The target is a PPC domain-containing protein from Bacteria, and the binder is a nanobody; each chain is numbered sequentially from its first residue.

Target sequence: MKFVRQENEIIMRIERGEKVVESIKELCITEKIEGGFFYGLGAVDWVEVAHYNVPNKKYRSQEFEQAFEVTNLTGSIGVFASEVVVHAHITLSDTEMNAFGGHVVEAIVSGTMEILLTPLSRLQKISDDSIGLKIFDL

Starting nanobody sequence: QVQLQESGGGLVQPGGSLRLSCAASGSIRSINYMGWYRQVPGKERELVATISSGGDTNFADSARGRFTISRGNAKNTVYLQMNNLKPEDTAVYYCWSRPNDPDFPGTWGQGTQVTVSS

Here is the predicted structure of the unmutated complex.
């Protein structure tokens, strides 16, 4: 993965064979980013996508191994218990131009991923037991 | 979807050493963190050590300086080297793994018994 700083933002490129969520998290750890938002696009050939059932407080996930266009990757950066948390959702198009997506657990780049990340001041997250998720403490 | 298999437990004298191993299989491409927790009967599982795919480690105070954690070449195997073992280290040691997002539940192995006899 490679990146440059441009004014108040980071331009990031994730290379073929690299993991998307892992690369974003490692950038944030290395560059001491404890808050922010990002969006991007690219191509992946493996992805694990999930959907959260709020009443049951459970994720359902599925792996897909095929060529996808990433038409949207959007996410946020926060901190929970000293851990940098990458919270991201993805929209994918298959070879038939059908689109689907959800919460991205992880993805592997097939072509490239291009990401704009806007660093912010530290964004603390806390557990909300009523929904079973870690949320921003605002 | 992820299966974890521990090995290397057993009986050891105080001051001795053991090396625990854990291998992950199944849906392993989303794993980031691997590590070890331990449990004494009647108590909650407690952290021993974790390691990220990037090599960042975290240790409980009771393990710091005595234990080391590492990942194998493929990053789907984790090892715990336990040195200078004490009777209070007697527990069932569980391998654990999780993806990047802490909102996802971790996966546990079946456990391996470590007994430090005094």
């Amino acid at each position: 993965m490679k990146f440059v700083r441009q004014e108040n933002e980071i331009i990031m490129r994730i290379e073929r064979g690299e993991k998307v969520v892992e690369s974003i998290k490692e950038l944030c750890i290395t560059e001491k980013i404890e808050g922010g938002f990002f969006y991007g696009l690219g191509a992946v050939d493996w992805v694990e996508v999930a959907h959260y059932n709020v009443p049951n407080k459970k994720y359902r996930s599925q792996e897909f191994e095929q060529a996808f266009e990433v038409t949207n990757l959007t996410g946020s950066i926060g901190v929970f218990a000293s851990e940098v948390v990458v919270h991201a959702h993805i929209t994918l198009s298959d070879t038939e131009m059908n689109a689907f997506g959800g919460h991205v657990v992880e993805a592997i780049v097939s072509g490239t991923m291009e990401i704009l990340l806007t660093p912010l001041s530290r964004l603390q997250k806390i557990s909300d037991d009523s929904i079973g998720l870690k949320i921003f403490d605002l | 979807q992820v299966q974890l298999q521990e090995s290397g437990g057993g009986l050891v004298q105080p001051g001795g050493s053991l090396r625990l191993s854990c291998a992950a299989s199944g849906s392993i491409r989303s794993i980031n963190y691997m590590g070890w927790y331990r449990q004494v009967p009647g108590k909650e599982r407690e952290l021993v050590a974790t390691i990220s795919s990037g090599g960042d480690t975290n240790f409980a105070d009771s393990a710091r300086g005595r234990f080391t954690i590492s990942r194998g070449n493929a990053k789907n195997t984790v090892y715990l080297q336990m040195n200078n073992l004490k009777p209070e280290d007697t527990a069932v040691y569980y391998c654990w793994s999780r993806p990047n997002d802490p909102d996802f539940p971790g996966t546990w192995g079946q456990g391996t018994q470590v007994t430090v006899s005094s």

The structures and the binding effects described here are all computed predictions, not laboratory findings.

The first candidate carries three mutations: isoleucine 28 to threonine and tyrosine 33 to aspartate in CDR1, and proline 102 to glutamate in CDR3. Its predicted binding is reduced, so the starting design stays the baseline. Residue 28 has no steady contact with the target in either version. The binder's Tyr33 hydrogen-bonds to and packs against the target's Lys25 and Glu83, and Asp33 loses all of that. Glu102 gains a salt bridge with Lys25 but sits near the like-charged Glu83. The likely problem at position 33 is that aspartate is too small to replace the aromatic ring, though the three mutations cannot be judged separately.

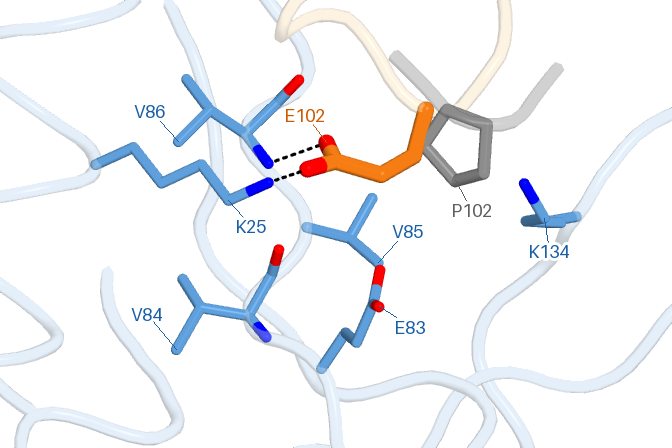
Proline 102 to glutamate, with the old side chain in gray, the new one in orange and the target's residues, including Lys25, Glu83, Val85 and Lys134, in blue. Dashes in these pictures mark polar contacts in a single prediction; the discussion ignores those that don't recur across predictions.

The next candidate has a single CDR3 mutation, aspartate 101 to histidine. It ranks higher in predicted affinity and becomes the new baseline. Asp101 makes a hydrogen bond to the target's His103. His101 gives that up and packs instead against Val85, His87 and His103, while the neighboring Asn100 adds a hydrogen bond to Lys25. Pro102 loses its backbone hydrogen bond to Lys134. The improvement probably reflects an aromatic ring suiting this patch of valine and histidines better than a small charged group does.

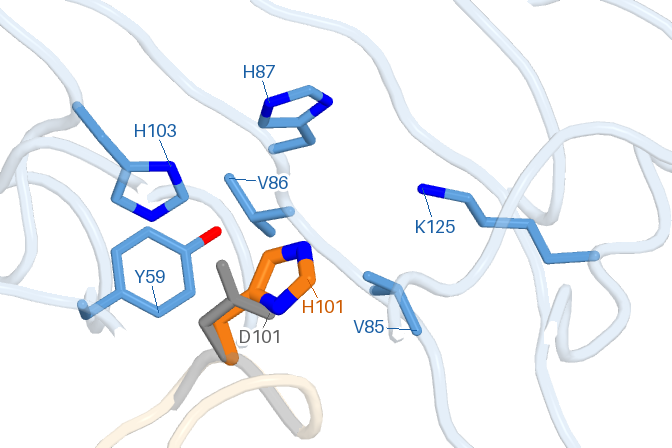
Aspartate 101 to histidine, shown with the target's Val85, His87 and His103.

Now aspartate 103 to tryptophan, also in CDR3. Predicted binding is weaker, and the baseline does not change. Asp103 forms a salt bridge with the target's Lys134, hydrogen-bonds to that residue's backbone, and packs on Leu133 and Lys134. Trp103 covers more surface, touching Tyr59, Val85, His87, His103, Leu133 and Lys134, but it has no charge to offer the lysine. His101 also loses its packing on Val85 and His87. The extra aromatic contact seems not to repay the lost charge pairing.

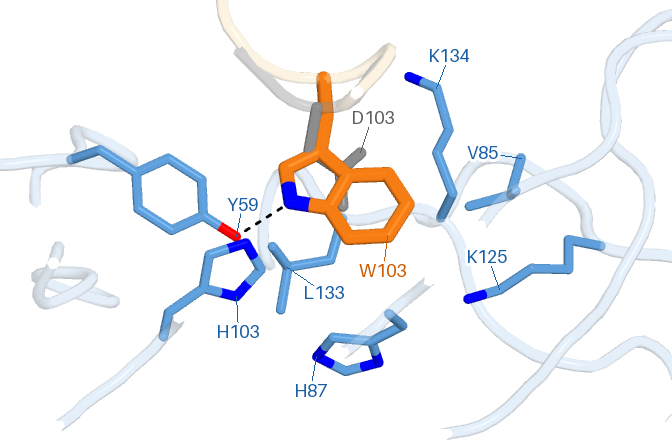
Aspartate 103 to tryptophan, shown with the target's Tyr59, His87, His103, Leu133 and Lys134.

In CDR2, serine 53 to glycine leaves predicted binding essentially unchanged, and the mutation is not carried forward. Ser53 hydrogen-bonds to the target's Glu22, whereas Gly53 has no side chain to do so and is left with only marginal contact. Asn32, in CDR1, picks up a hydrogen bond to the same glutamate, which may be why the loss costs so little.

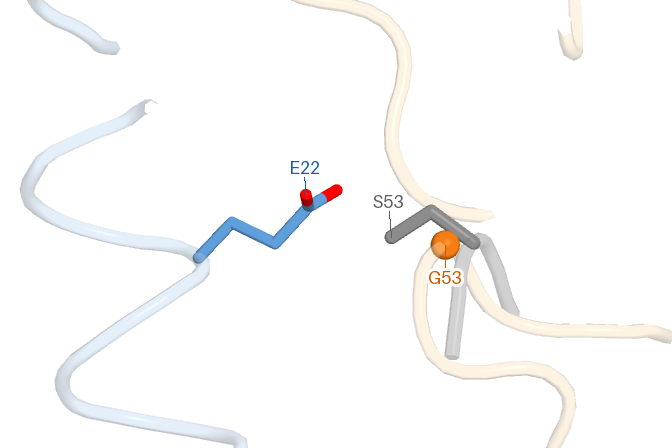
Serine 53 to glycine, shown with the target's Glu22.

Another candidate combines serine 53 to valine, proline 99 to aspartate and aspartate 103 to valine. Predicted affinity falls sharply, and the baseline stands. The model does not place this variant reliably, so its new contacts cannot be read. In the baseline, Ser53 hydrogen-bonds to Glu22, Pro99 packs on the target's Val105, and Asp103 holds Lys134. Valine can supply neither the hydrogen bond nor the charge, and aspartate puts a charge where proline meets a nonpolar residue. Any of these could contribute, and the trial does not say which matters most.

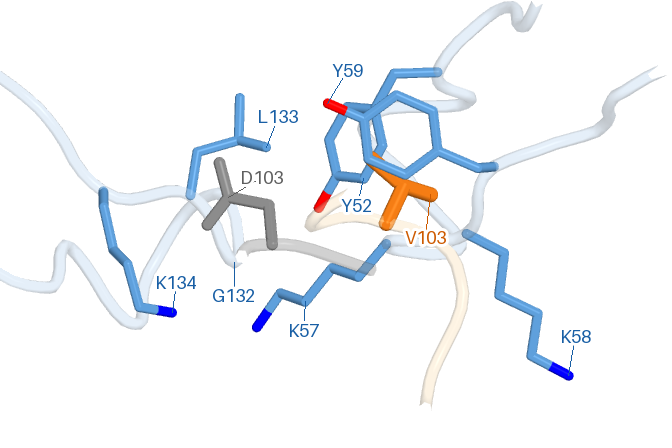
Aspartate 103 to valine, laid onto the earlier design's pose, with the target's Tyr59, Leu133 and Lys134.

With aspartate 103 to phenylalanine, the candidate ranks far lower in predicted binding and is set aside. Phe103 packs on the target's Val85 and Lys134, but the salt bridge and the hydrogen bond to the backbone of Lys134 are gone, as is the packing on Leu133. His101 gains a hydrogen bond to His103 yet loses Val85 and His87, and Asn32 gains one to Glu22. As with tryptophan, a nonpolar ring cannot answer the lysine's positive charge, although the contacts do not show why this drop is the larger one.

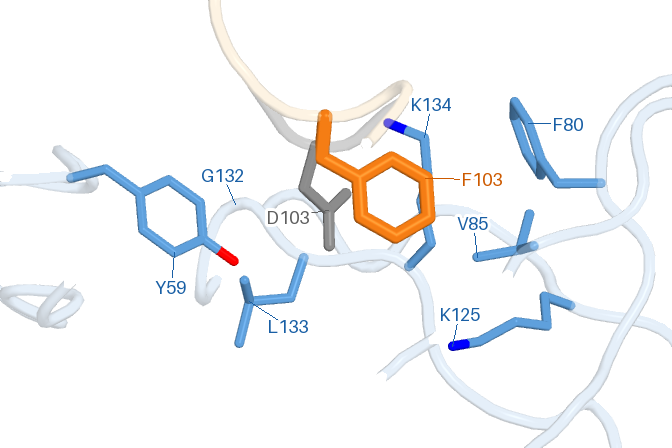
Aspartate 103 to phenylalanine, shown with the target's Val85, Leu133 and Lys134.

The following candidate joins serine 30 to glycine in CDR1 with asparagine 100 to aspartate and proline 102 to methionine in CDR3. Predicted binding is much weaker, and the baseline is kept. The variant has no dependable predicted placement, leaving only the old contacts as a guide. Ser30 hydrogen-bonds to the target's Glu48; Asn100 packs on Val21 and Lys25 and hydrogen-bonds to Lys25; Pro102 packs on Glu83, Val85 and Lys134. Glycine certainly removes the side-chain hydrogen bond, but the blame cannot be divided among the three.

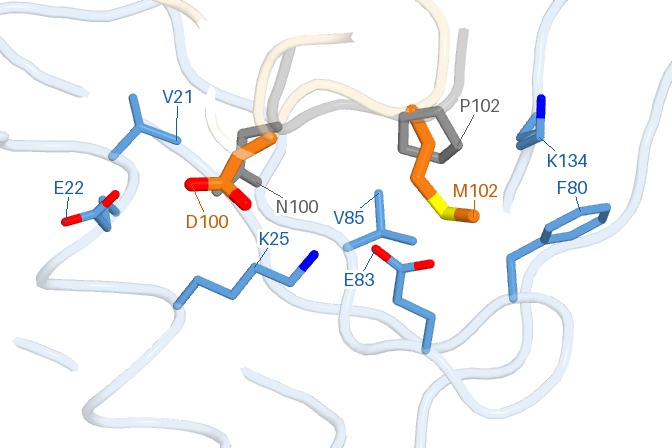
Asparagine 100 to aspartate and proline 102 to methionine, shown with the target's Val21, Lys25, Glu83, Val85 and Lys134.

Tyrosine is the replacement in the next candidate: aspartate 103 to tyrosine. Predicted affinity drops by a large margin, so Asp103 remains. Tyr103 keeps a hydrogen bond to the backbone of the target's Lys134, adds one to Lys125, and packs on Tyr59, Leu133 and Lys134. What it lacks is the salt bridge, and His101 again loses Val85 and His87. The missing negative charge is the plainest explanation, since the hydroxyl restores some hydrogen bonding without rescuing the prediction.

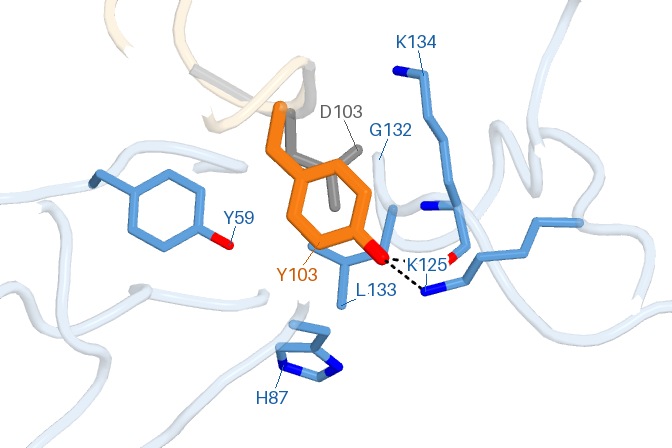
Aspartate 103 to tyrosine, shown with the target's Tyr59, Lys125, Leu133 and Lys134.

Arginine 29 to serine, histidine 101 to aspartate and aspartate 103 to asparagine come together in another candidate. It ranks far lower for predicted binding, and none of the three is carried forward. Its placement is too uncertain to interpret. In the baseline, the CDR1 residue Arg29 forms salt bridges with the target's Glu63 and Glu65, packs on Trp46 and Ile108, and makes a backbone hydrogen bond to Lys19. Serine is short and uncharged, so it cannot replace those salt bridges. Asparagine likewise removes the charge facing Lys134, and Asp101 reverses an earlier gain, so the separate costs stay unknown.

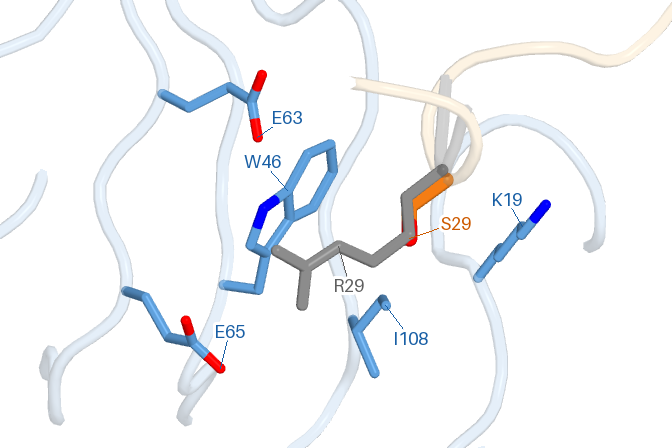
Arginine 29 to serine, shown with the target's Lys19, Trp46, Glu63, Glu65 and Ile108.

A further candidate changes serine 53 to asparagine and aspartate 56 to arginine in CDR2, and histidine 101 to asparagine in CDR3. Predicted binding is improved, and all three mutations enter the baseline. Asn53 keeps the hydrogen bond to the target's Glu22 and also packs on it. Asp56 sits near the like-charged Glu26, while Arg56 forms a salt bridge with it and packs on Ile29. Asn101 exchanges the histidine's packing for a hydrogen bond to the backbone of Val86. Replacing repulsion with attraction at position 56 is an appealing explanation, but the trial does not isolate it.

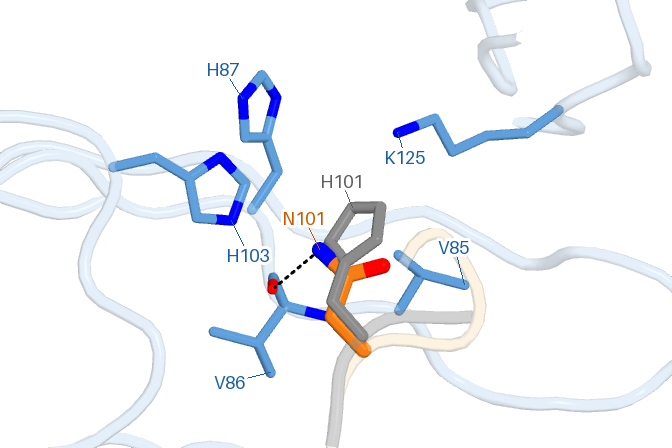
Histidine 101 to asparagine, shown with the target's Val85, Val86, His87 and His103.

Next to those CDR2 changes, glycine 54 to alanine gives stronger predicted binding and joins the baseline. Gly54 has no steady contact with the target; Ala54 packs on Glu26. The change is only a methyl group, and the small added contact is the one visible reason for the gain.

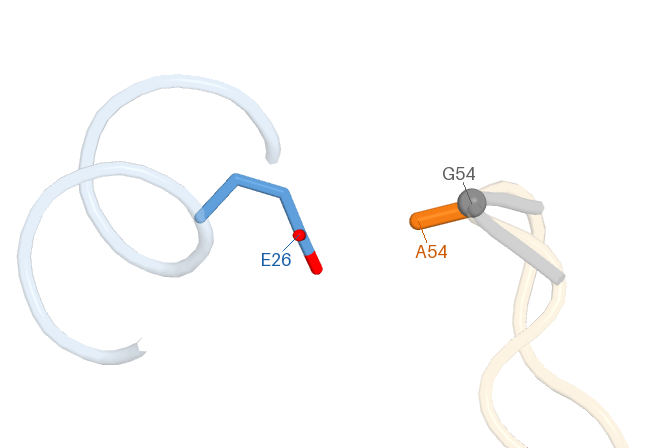
Glycine 54 to alanine, shown with the target's Glu26.

The candidate after that bears serine 27 to threonine, arginine 56 to glutamine and asparagine 101 to leucine. Predicted affinity falls heavily, and the baseline is retained. Thr27 keeps the CDR1 hydrogen bond to the target's Glu63 and packs on it as well, so that position looks undisturbed. Gln56 loses the salt bridge with Glu26 and most of its contact with Ile29. Leu101 packs on His103 but gives up the hydrogen bond to the backbone of Val86. Both losses fit side chains that lack the needed charge or polarity, though their shares cannot be separated.

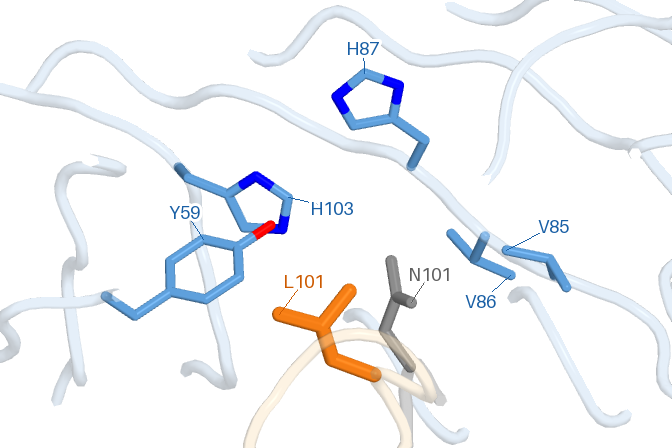
Asparagine 101 to leucine, shown with the target's Val85, Val86, His87 and His103.

Serine 30 to histidine, in CDR1, leaves predicted binding about where it was, and Ser30 stays. His30 retains the hydrogen bond to the target's Glu48 and adds packing on Glu48 and Val105. Meanwhile Arg29 loses its packing on Ile108, and Pro102 its backbone hydrogen bond to Lys134. The gains and losses may simply offset each other.

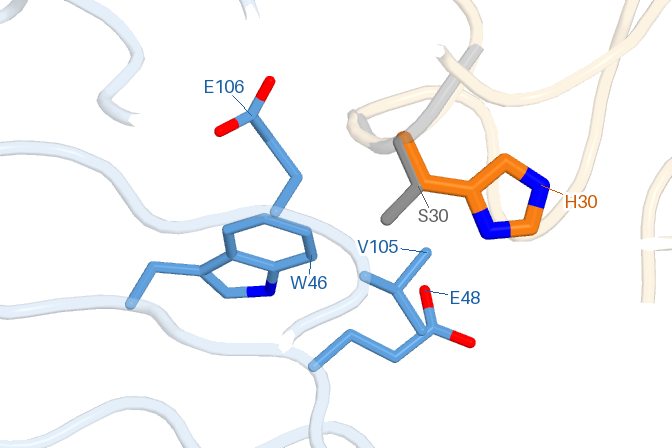
Serine 30 to histidine, shown with the target's Trp46, Glu48 and Val105.

One candidate takes serine 27 to glutamate, arginine 29 to methionine and phenylalanine 104 to methionine. Its predicted binding is greatly reduced, and the baseline holds. No trustworthy placement emerges. In the baseline, Ser27 hydrogen-bonds to Glu63, Arg29 forms a salt bridge with Glu65, and Phe104 packs on the target's Ala50, Tyr59, His103 and Val105. The CDR1 changes add a negative charge and remove a positive one beside acidic residues, which should be unfavorable; the contribution of Met104 is unclear.

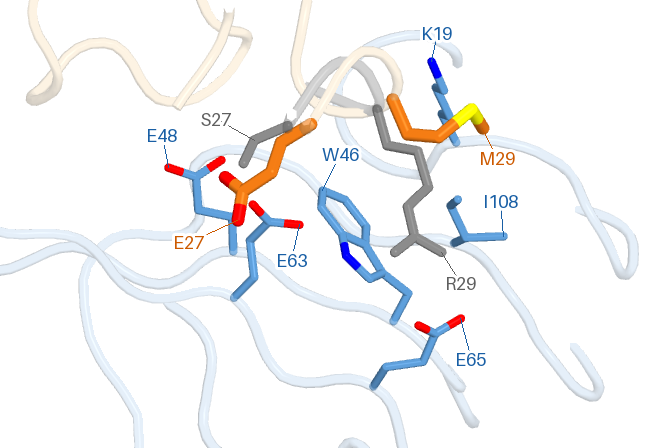
Arginine 29 to methionine and serine 27 to glutamate, laid onto the earlier design's pose, with the target's Trp46, Glu63, Glu65 and Ile108.

Asparagine 32 to histidine, aspartate 103 to tyrosine and phenylalanine 104 to leucine make up another candidate. It ranks lower in predicted affinity, so the baseline is unchanged. His32 keeps the hydrogen bond to the target's Glu22 and packs on it. Tyr103 gains broad contacts and a hydrogen bond to Lys125 but again loses the salt bridge with Lys134. Leu104 still packs on Tyr59 and Val105, but no longer on Ala50 or His103. The lost charge and the smaller nonpolar side chain both fit the decline.

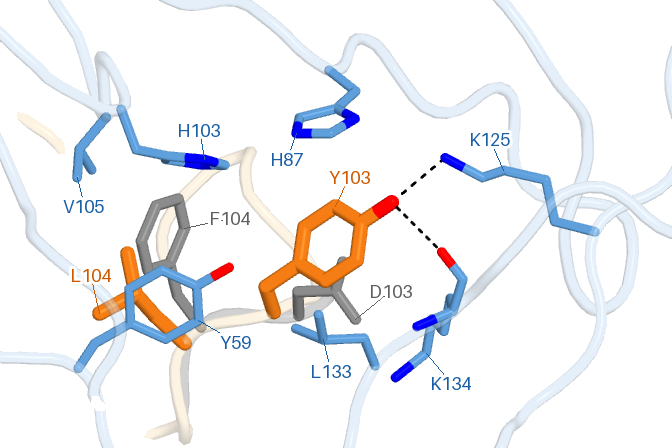
Aspartate 103 to tyrosine and phenylalanine 104 to leucine, shown with the target's Tyr59, His103, Val105, Lys125 and Lys134.

The overall best is therefore the baseline set by alanine 54. It differs from the start by Asn53, Ala54, Arg56 and Asn101, and its predicted binding is far stronger than the starting design's.

Final nanobody sequence: QVQLQESGGGLVQPGGSLRLSCAASGSIRSINYMGWYRQVPGKERELVATISNAGRTNFADSARGRFTISRGNAKNTVYLQMNNLKPEDTAVYYCWSRPNNPDFPGTWGQGTQVTVSS

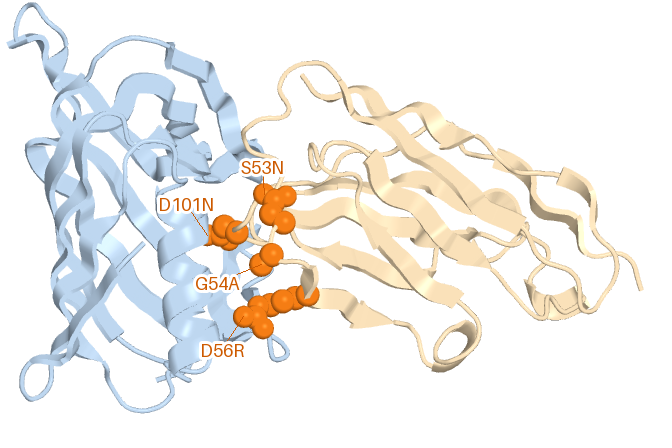
The whole final complex, with the target in pale blue, the binder in pale orange and the side chains that differ from the start as orange spheres.

What this target wants, as far as the predictions go, is a binder that matches its charges and fills its nonpolar patch. The clearest lesson is at position 103, where aspartate faces Lys134: tryptophan, phenylalanine and tyrosine each lower predicted binding on their own, however much surface they cover. Valine and asparagine appear only in weaker combinations, so they are doubtful rather than excluded.

Toward the target's acidic residues, the predictions favor arginine at 29, near Glu63 and Glu65, and at 56, beside Glu26. Neither has been tested alone, but every combination that removes one of these arginines ranks far lower. Alanine at 54 is a modest addition with support of its own. Position 53 is tolerant: glycine is neutral by itself, and asparagine belongs to an improved combination. Position 30 accepts serine or histidine.

In CDR3, position 101 favors histidine over aspartate, and asparagine works in the best design; leucine there is suspect. Phe104 fills the patch formed by Ala50, Tyr59, His103 and Val105, and smaller or more flexible replacements occur only in weaker candidates. Tyr33, Pro99, Asn100 and Pro102 are best kept for now, since their replacements were tried only within combinations that fared worse. Above all, the predictions advise against trading a matched charge for extra nonpolar contact, and against placing negative charge beside the target's glutamates.